# An antibody interface on a Spiroplasma holo-ACP synthase

The chemical problem at this site is to cover exposed hydrocarbon while accommodating the polar groups around it. The target, holo-ACP synthase from an unclassified Spiroplasma, presents I39, L41, M42 and L43 along a helix and the loop that follows, with Y80 nearby. Around them lie N35, N38, R48 and E82, whose polar groups are costly to bury without partners.

The binder was an antibody Fv, with heavy chain (HC) and light chain (LC) each numbered sequentially. Residues marked HC or LC belong to the binder, and all others to the target. All structures and changes in binding were computed, and none was confirmed by measurement. Each trial modified the best design so far, called the baseline, and was judged against it.

Target sequence: MNITNSKKMAVGVDIVENKRVKLRDRFIKRILSNNELNIFLMLLTKKRKIEFLAGRWACKEAIYKVVSKNFEFANIDIGYDENGTPIVQTKGLEAISVSISHEKKYTIAIAIL

Starting binder: VH: QVQLVQSGAEVKKPGSSVKVSCKASGGSIRLLLISWVRQAPGQGLEWMGWITRLFDSKNYAQKFQGRVIITADESSNTAYMELNSLKSEDTAVYYCAKDPSFYRDSGSSYYYIALDIWGQGTMVTVSS VL: DIVLTQTPLSLPVSLGDQASISCRSSQSIVFLGGDVQLHWYLQKPGQSPKLLIYKVSNRYSGVPDRFSGSGSGTDFTLKISRVEAEDLGVYFCSQVDPGPTITFGAGTKLELK

Co-folded model of the target and the binder:
Amino acid sequence: MNITNSKKMAVGVDIVENKRVKLRDRFIKRILSNNELNIFLMLLTKKRKIEFLAGRWACKEAIYKVVSKNFEFANIDIGYDENGTPIVQTKGLEAISVSISHEKKYTIAIAIL
Amino acid sequence: QVQLVQSGAEVKKPGSSVKVSCKASGGSIRLLLISWVRQAPGQGLEWMGWITRLFDSKNYAQKFQGRVIITADESSNTAYMELNSLKSEDTAVYYCAKDPSFYRDSGSSYYYIALDIWGQGTMVTVSS
Amino acid sequence: DIVLTQTPLSLPVSLGDQASISCRSSQSIVFLGGDVQLHWYLQKPGQSPKLLIYKVSNRYSGVPDRFSGSGSGTDFTLKISRVEAEDLGVYFCSQVDPGPTITFGAGTKLELK
């Protein structure tokens, strides 16, 4: 029996220490899209705001490693599918799969293409 | 398409409480932001609060803080608004409404807190 | 708190007239991303309100193009180019502040002369 390798995927991963996340307007606007900023405003605690911002930061760093081209993080829009799972909604990048995980001090994200 | 169906009209005495239900169909309440808005007879619209289960968040208008409790139950796909210590001034039609979903958005869609789908309203009358 | 002042409170018209309704905000209502969350609703007698215009000037799905919204800063306008009988009712503007909280104007009743 001859088994042939199939598709090679591009994979990016990034980890962010939550305490590195600053809740300053200039930083927030650099990372978040307008849709994500609207979600961010609904998060009523500092802890949840930091987790969300860390998640989007790590996720967009992971995406950057997969596509290997310049983009502004604020132009990448990560929303949700019907199951509440994060998805890339930016036109031309919808094929990228992402996942985000949180622990007490760290946030990790993966992007696959 | 999402639909919101509310519980029936209620007559209440001053000092009592009312709990109005808002059942969603055509979508999961987990993925919706549900607002409650009331309208006294012949008056305008008054926002009371919102809830979203996806982000485990809720907020209340200052006027109702301490008297209103907004909840959502994913197993029954139903949101609830409870108003305590009722007064005659609380006589109104109570609406639930949702904003456009932040799921299944295209890349150019923006989340905005505009109330695109409304329940049919629930008349609550407070009198002795 | 932000106050929305609608003028006029009552607007008598003949069918076919152009109608113009003003909504003035007590403060600028621009979000961090530059978004203005100013919306318009129509409530017909005995019905729930219906969304007409979102974010100043965007018509909601199914809204006729005779409805248009405009404005910036603190001054916003809803125009109806040719009033039809189905357009009669009470028009409300609303805004969302970064809380986020929702405020409604007092309403403008569009009615026949």

## R48 and the helix at N35

The first trial changed D to Q at HC position 56, where the aspartate had made a backbone hydrogen bond to R48. The predicted binding outlook was neutral, and the baseline stood. The glutamine only grazed R48, while HC F102 gained contact with I39 and HC I113 with N38. The negative charge appeared dispensable.

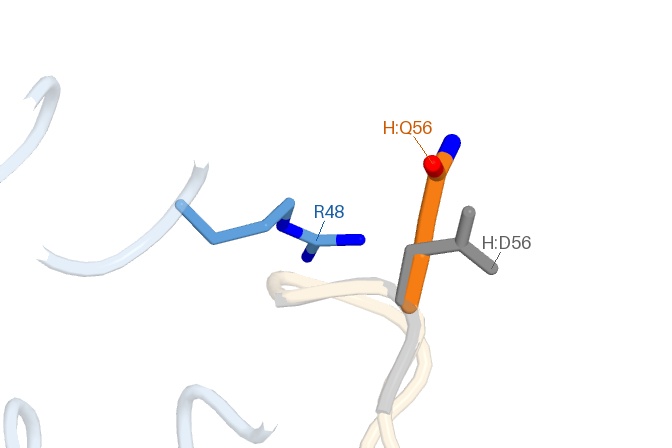
D to Q at HC 56 beside target R48, with the old side chain gray, the new one orange and the target blue, as in all close-ups. Only one of the repeated predictions is pictured each time, with dashes for its possible hydrogen bonds; the discussion ignores those that don't recur across predictions.

In the second trial, the binder was altered by Y to S at HC position 111, whose tyrosine had lain against N35 and I39 and made backbone hydrogen bonds to N35 and N38. Its modelled grip stayed about the same, and the change was not kept. Serine retained the N35 bond and touched N34 and N35. HC F102 picked up I39, perhaps compensating for the missing ring.

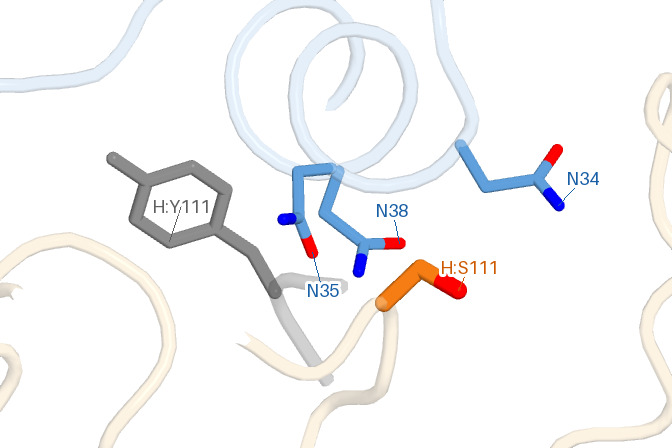
Y to S at HC 111 with target N34, N35 and N38, the old binder superimposed on the new pose.

The third trial changed Y to I at HC position 110, which had met N35 through packing and a backbone hydrogen bond. Predicted affinity was roughly maintained, leaving the baseline in place. Isoleucine found no lasting contact and HC Y103 left E82, suggesting that these interactions contributed little.

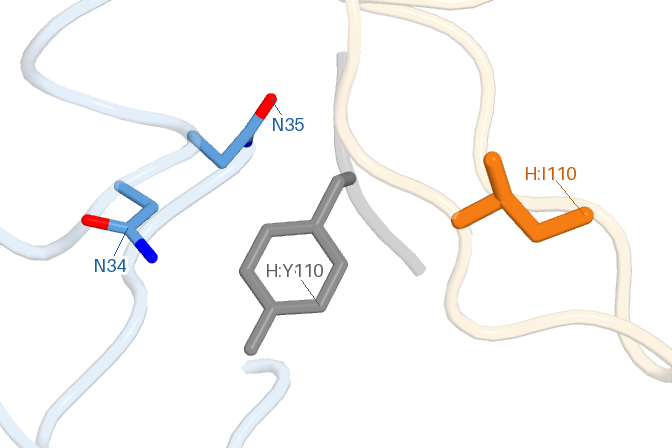
Y to I at HC 110 near target N34 and N35.

## The loop at E82 and N83

The fourth trial combined L to W at HC position 31 with S to R at HC position 106. The leucine had rested on E82, and the serine had no regular partner. The mutant was expected to bind far less avidly than the baseline and was discarded. No reliable pose emerged. Both replacements added bulk, but neither could be blamed individually.

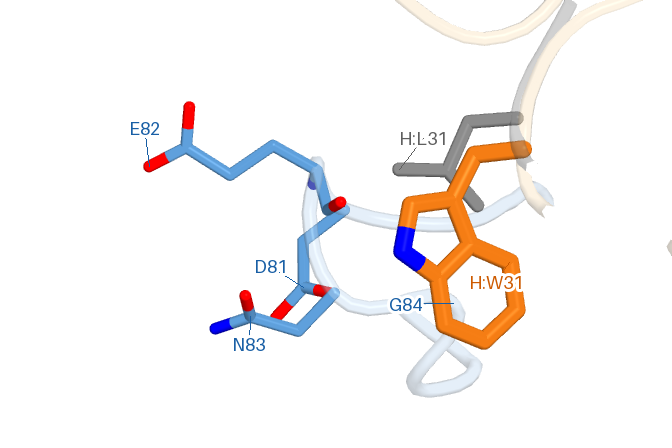
L to W at HC 31 beside target D81, E82, N83 and G84.

The fifth trial changed S to K at HC position 28, where serine had made no persistent contact. The computed effect on binding was positive, and this design became the baseline. Lysine formed a hydrogen bond to N83. Its length probably bridged a gap that serine could not, and its charge may have suited a loop bearing D81 and E82.

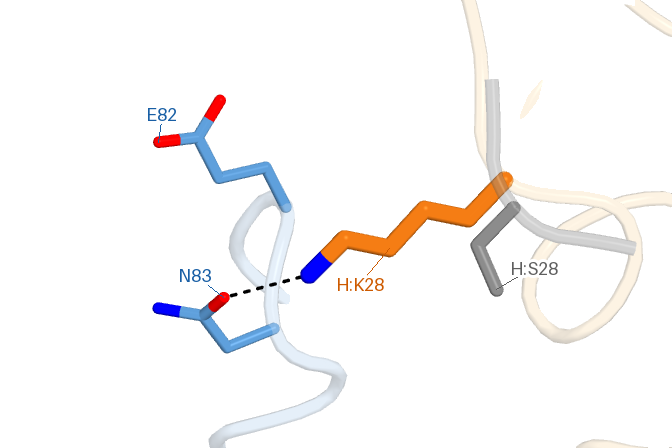
S to K at HC 28 with target E82 and N83.

## The HC loops facing M42, Y80 and E82

The sixth trial changed F to Y at HC position 55. Phenylalanine had packed against I39, M42, L43 and Y80, with a backbone hydrogen bond to R48. The predicted outlook was negative, so phenylalanine stayed. Tyrosine kept I39, L43 and the R48 bond, reached F52 and hydrogen-bonded to Y80, but no longer packed on M42 or Y80. The new polar interaction apparently did not repay the disturbed nonpolar fit.

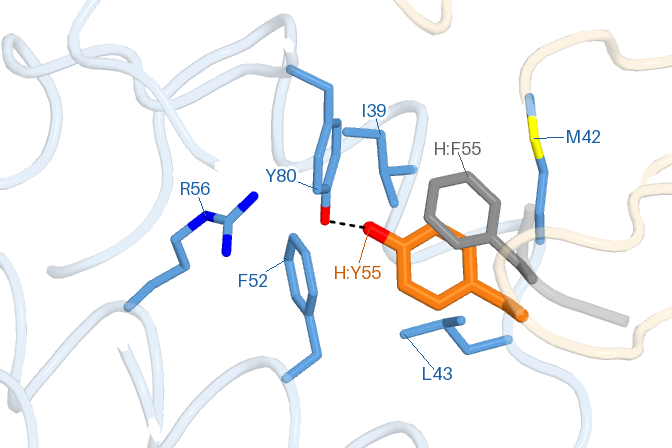
F to Y at HC 55 among target I39, M42, L43, F52, R56 and Y80.

The seventh trial introduced S to H at HC position 57, whose hydroxyl had bonded to the backbone of M42. The modelled grip loosened greatly, and the change was rejected. The complex could not be placed with confidence. A serine so close to the target's main chain plausibly left no room for a ring.

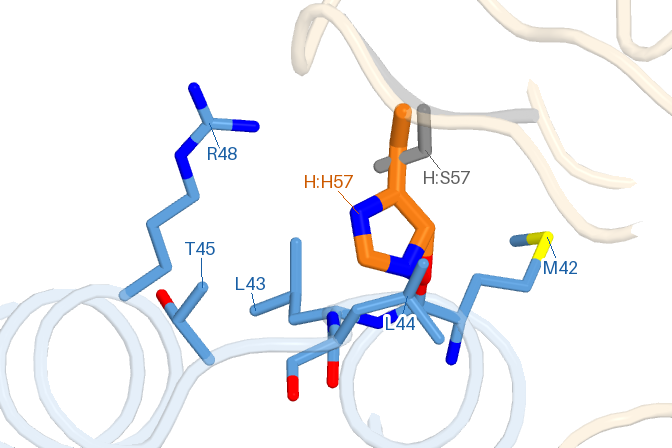
S to H at HC 57 beside target M42, L43, L44, T45 and R48.

The eighth trial changed L to G at HC position 31, removing the side chain that had lain on E82. Predicted affinity decreased, and leucine was retained. Glycine scarcely reached E82. Leucine probably supplied useful packing against the glutamate's methylene groups, and glycine may also have made the loop more flexible.

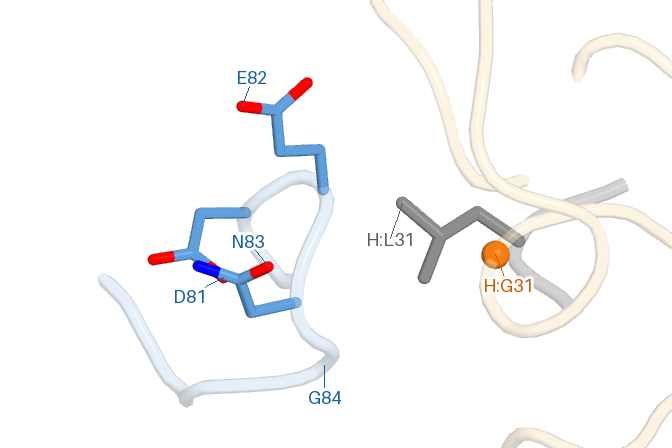
L to G at HC 31 near target D81, E82, N83 and G84.

The ninth trial repeated D to Q at HC position 56, now with HC K28 present. The aspartate again had a backbone hydrogen bond to R48. This mutant was expected to bind more avidly and became the baseline. Glutamine preserved the bond, while HC N59 gained packing on L44 and HC Y103 on Y80. A small shift in pose may have helped, although the contacts did not establish why the same change had earlier been neutral.

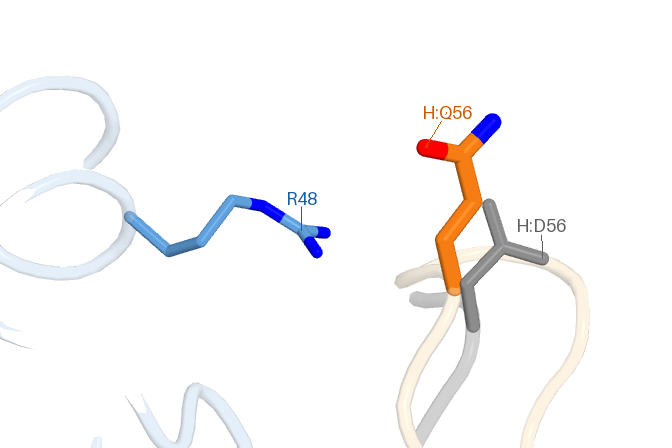
D to Q at HC 56 with target R48.

The tenth trial paired K to S at HC position 28 with G to S at LC position 99. The lysine had bonded to N83, and the glycine had only brushed L44. The computed effect was negative, and neither change was kept. The N83 bond vanished, as did the packing of HC N59 on L44 and HC Y111 on I39, while LC S99 skimmed L41 and L44. The decline agreed with the earlier benefit of lysine, though the LC change may have contributed.

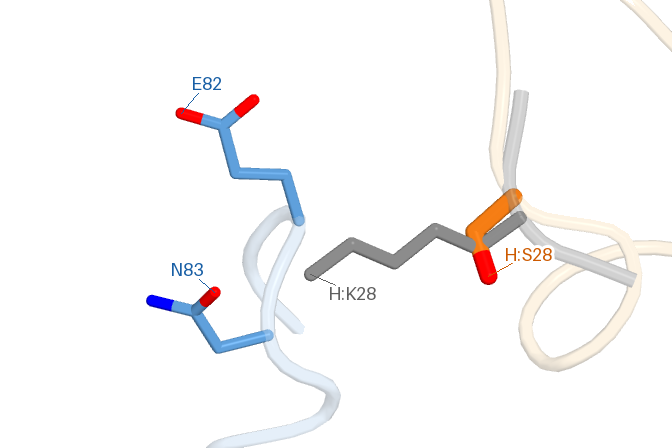
K to S at HC 28 near target E82 and N83.

## The surface around M42 and L44

The eleventh trial changed N to M at HC position 59 and I to F at HC position 113, residues that had packed on L44 and M42 respectively. The predicted outlook was positive, and both entered the baseline. Methionine stayed on L44, while phenylalanine covered N38 as well as M42. HC S57 gained contact with L44, and HC S109 formed hydrogen bonds involving Y80 and Q89, whereas HC Y103 left Y80, D81 and E82. Better nonpolar coverage was a plausible cause, but the two contributions were not separated.

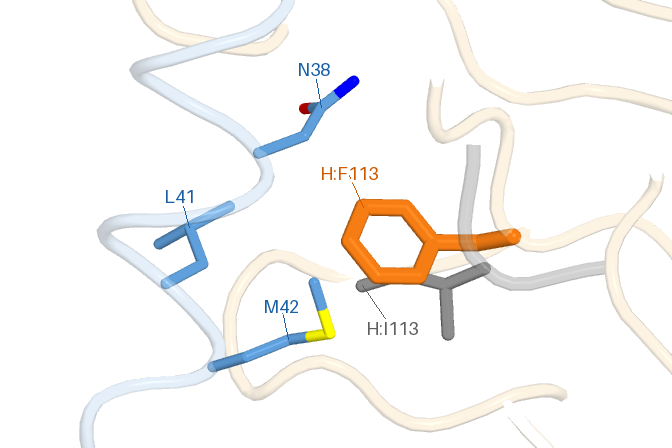
I to F at HC 113 against target N38, L41 and M42.

The twelfth trial made the change F to M at HC position 55, replacing the ring that had touched I39, M42, L43 and Y80. The modelled grip loosened sharply, and the baseline held. Methionine kept three of those partners and the backbone bond to R48 but, like tyrosine, lost M42. HC S109 lost its bonds to Y80 and Q89, and HC Y111 left I39. New contacts from HC K28 and HC F102 apparently could not make up for the fit of a rigid, nonpolar ring.

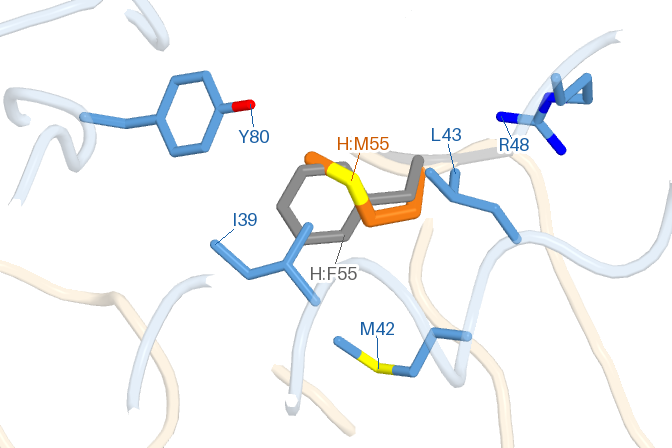
F to M at HC 55 among target I39, M42, L43, R48 and Y80.

The thirteenth trial combined S to K at HC position 57 with Y to W at HC position 111. The serine by then bonded to R48 and the M42 backbone and touched L44. The tyrosine covered I39 and M42, with backbone bonds to N35 and N38. Predicted affinity fell steeply, and both changes were dropped. No dependable pose was obtained. The histidine result made crowding at HC 57 a likely cause, but tryptophan was never tested alone.

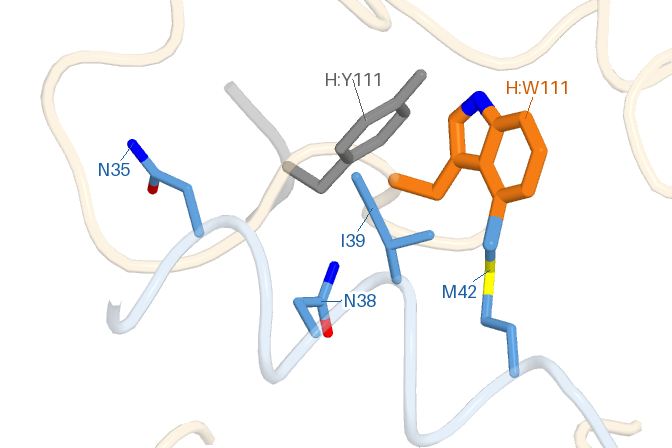
Y to W at HC 111 with target N35, N38, I39 and M42.

The fourteenth trial changed S to I at HC position 57, again replacing the hydroxyl that had bonded to M42 and R48. The mutant was expected to bind much less avidly and was set aside. Isoleucine packed on L43, L44 and R48 but made neither bond. HC Q56 also lost its bond to R48, HC S109 its bond to N35, and HC W50 its contact with L44. Even beside two leucines, a small polar residue seemed to fit better than a larger hydrophobe.

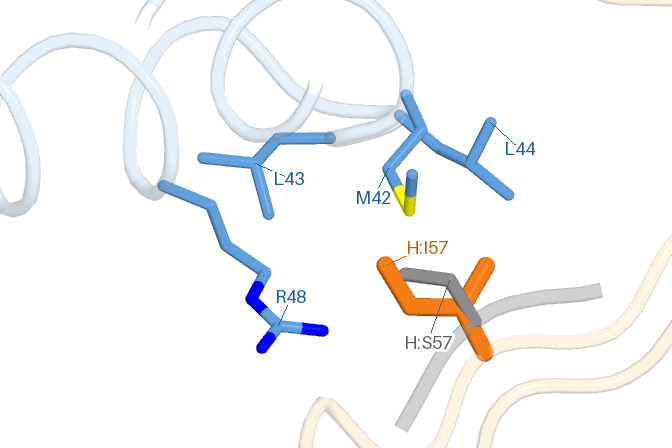
S to I at HC 57 beside target M42, L43, L44 and R48.

The fifteenth trial joined W to Y at HC position 50 with G to M at LC position 99. Tryptophan had covered M42 and L44, while glycine lay at the fringe of L41 and L44. The computed effect was negative, and the baseline was retained. Both new residues made only marginal contact, and LC P98 left L41, although HC Q56 engaged R48 more fully. The smaller ring may have covered too little, but the LC methionine could also have been responsible.

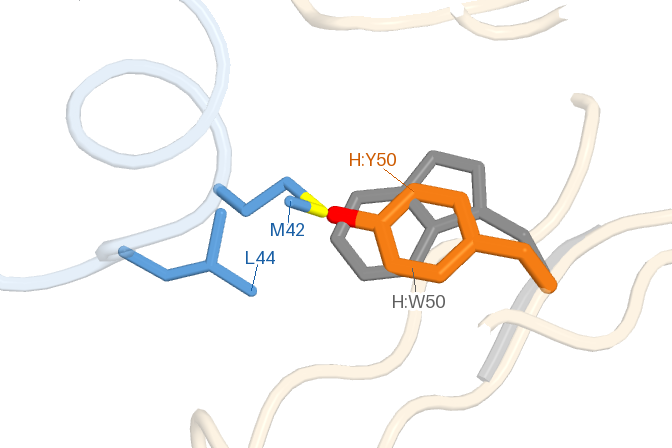
W to Y at HC 50 near target M42 and L44.

## What the site asks of a binder

The best design came from the eleventh trial and carried four HC changes: S to K at position 28, D to Q at 56, N to M at 59 and I to F at 113. It was predicted to bind far better than the starting antibody, through a confidently modelled interface.

Final binder: VH: QVQLVQSGAEVKKPGSSVKVSCKASGGKIRLLLISWVRQAPGQGLEWMGWITRLFQSKMYAQKFQGRVIITADESSNTAYMELNSLKSEDTAVYYCAKDPSFYRDSGSSYYYFALDIWGQGTMVTVSS VL: DIVLTQTPLSLPVSLGDQASISCRSSQSIVFLGGDVQLHWYLQKPGQSPKLLIYKVSNRYSGVPDRFSGSGSGTDFTLKISRVEAEDLGVYFCSQVDPGPTITFGAGTKLELK

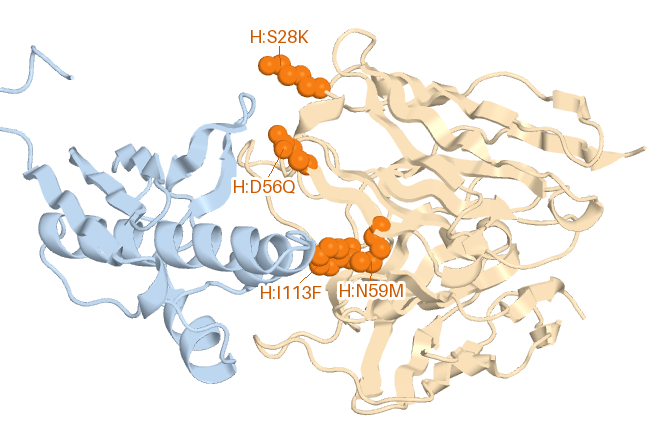
The whole final complex, with the target pale blue, the binder pale orange and side chains differing from the start as orange spheres.

The predictions favored broad nonpolar coverage of M42 and its neighbors. Phenylalanine at HC 55 spanned I39, M42, L43 and Y80. Tryptophan at HC 50, methionine at HC 59 and phenylalanine at HC 113 extended the coverage to L44 and N38, although each was varied only in a pair. LC F31, P98 and P100 covered L41 but were not tested.

Among polar contacts, the predictions favored a small hydroxyl side chain at HC 57 for R48 and the M42 backbone, and a long hydrogen-bond donor at HC 28 for N83. Leucine at HC 31 suited E82, while neutral glutamine at HC 56 helped only once HC K28 was present. HC 110 and 111 each tolerated loss of their ring in the starting design. The clearest changes to avoid were enlarging HC 57, replacing the phenyl ring at HC 55 with a phenol or a flexible chain, and removing the side chain at HC 31.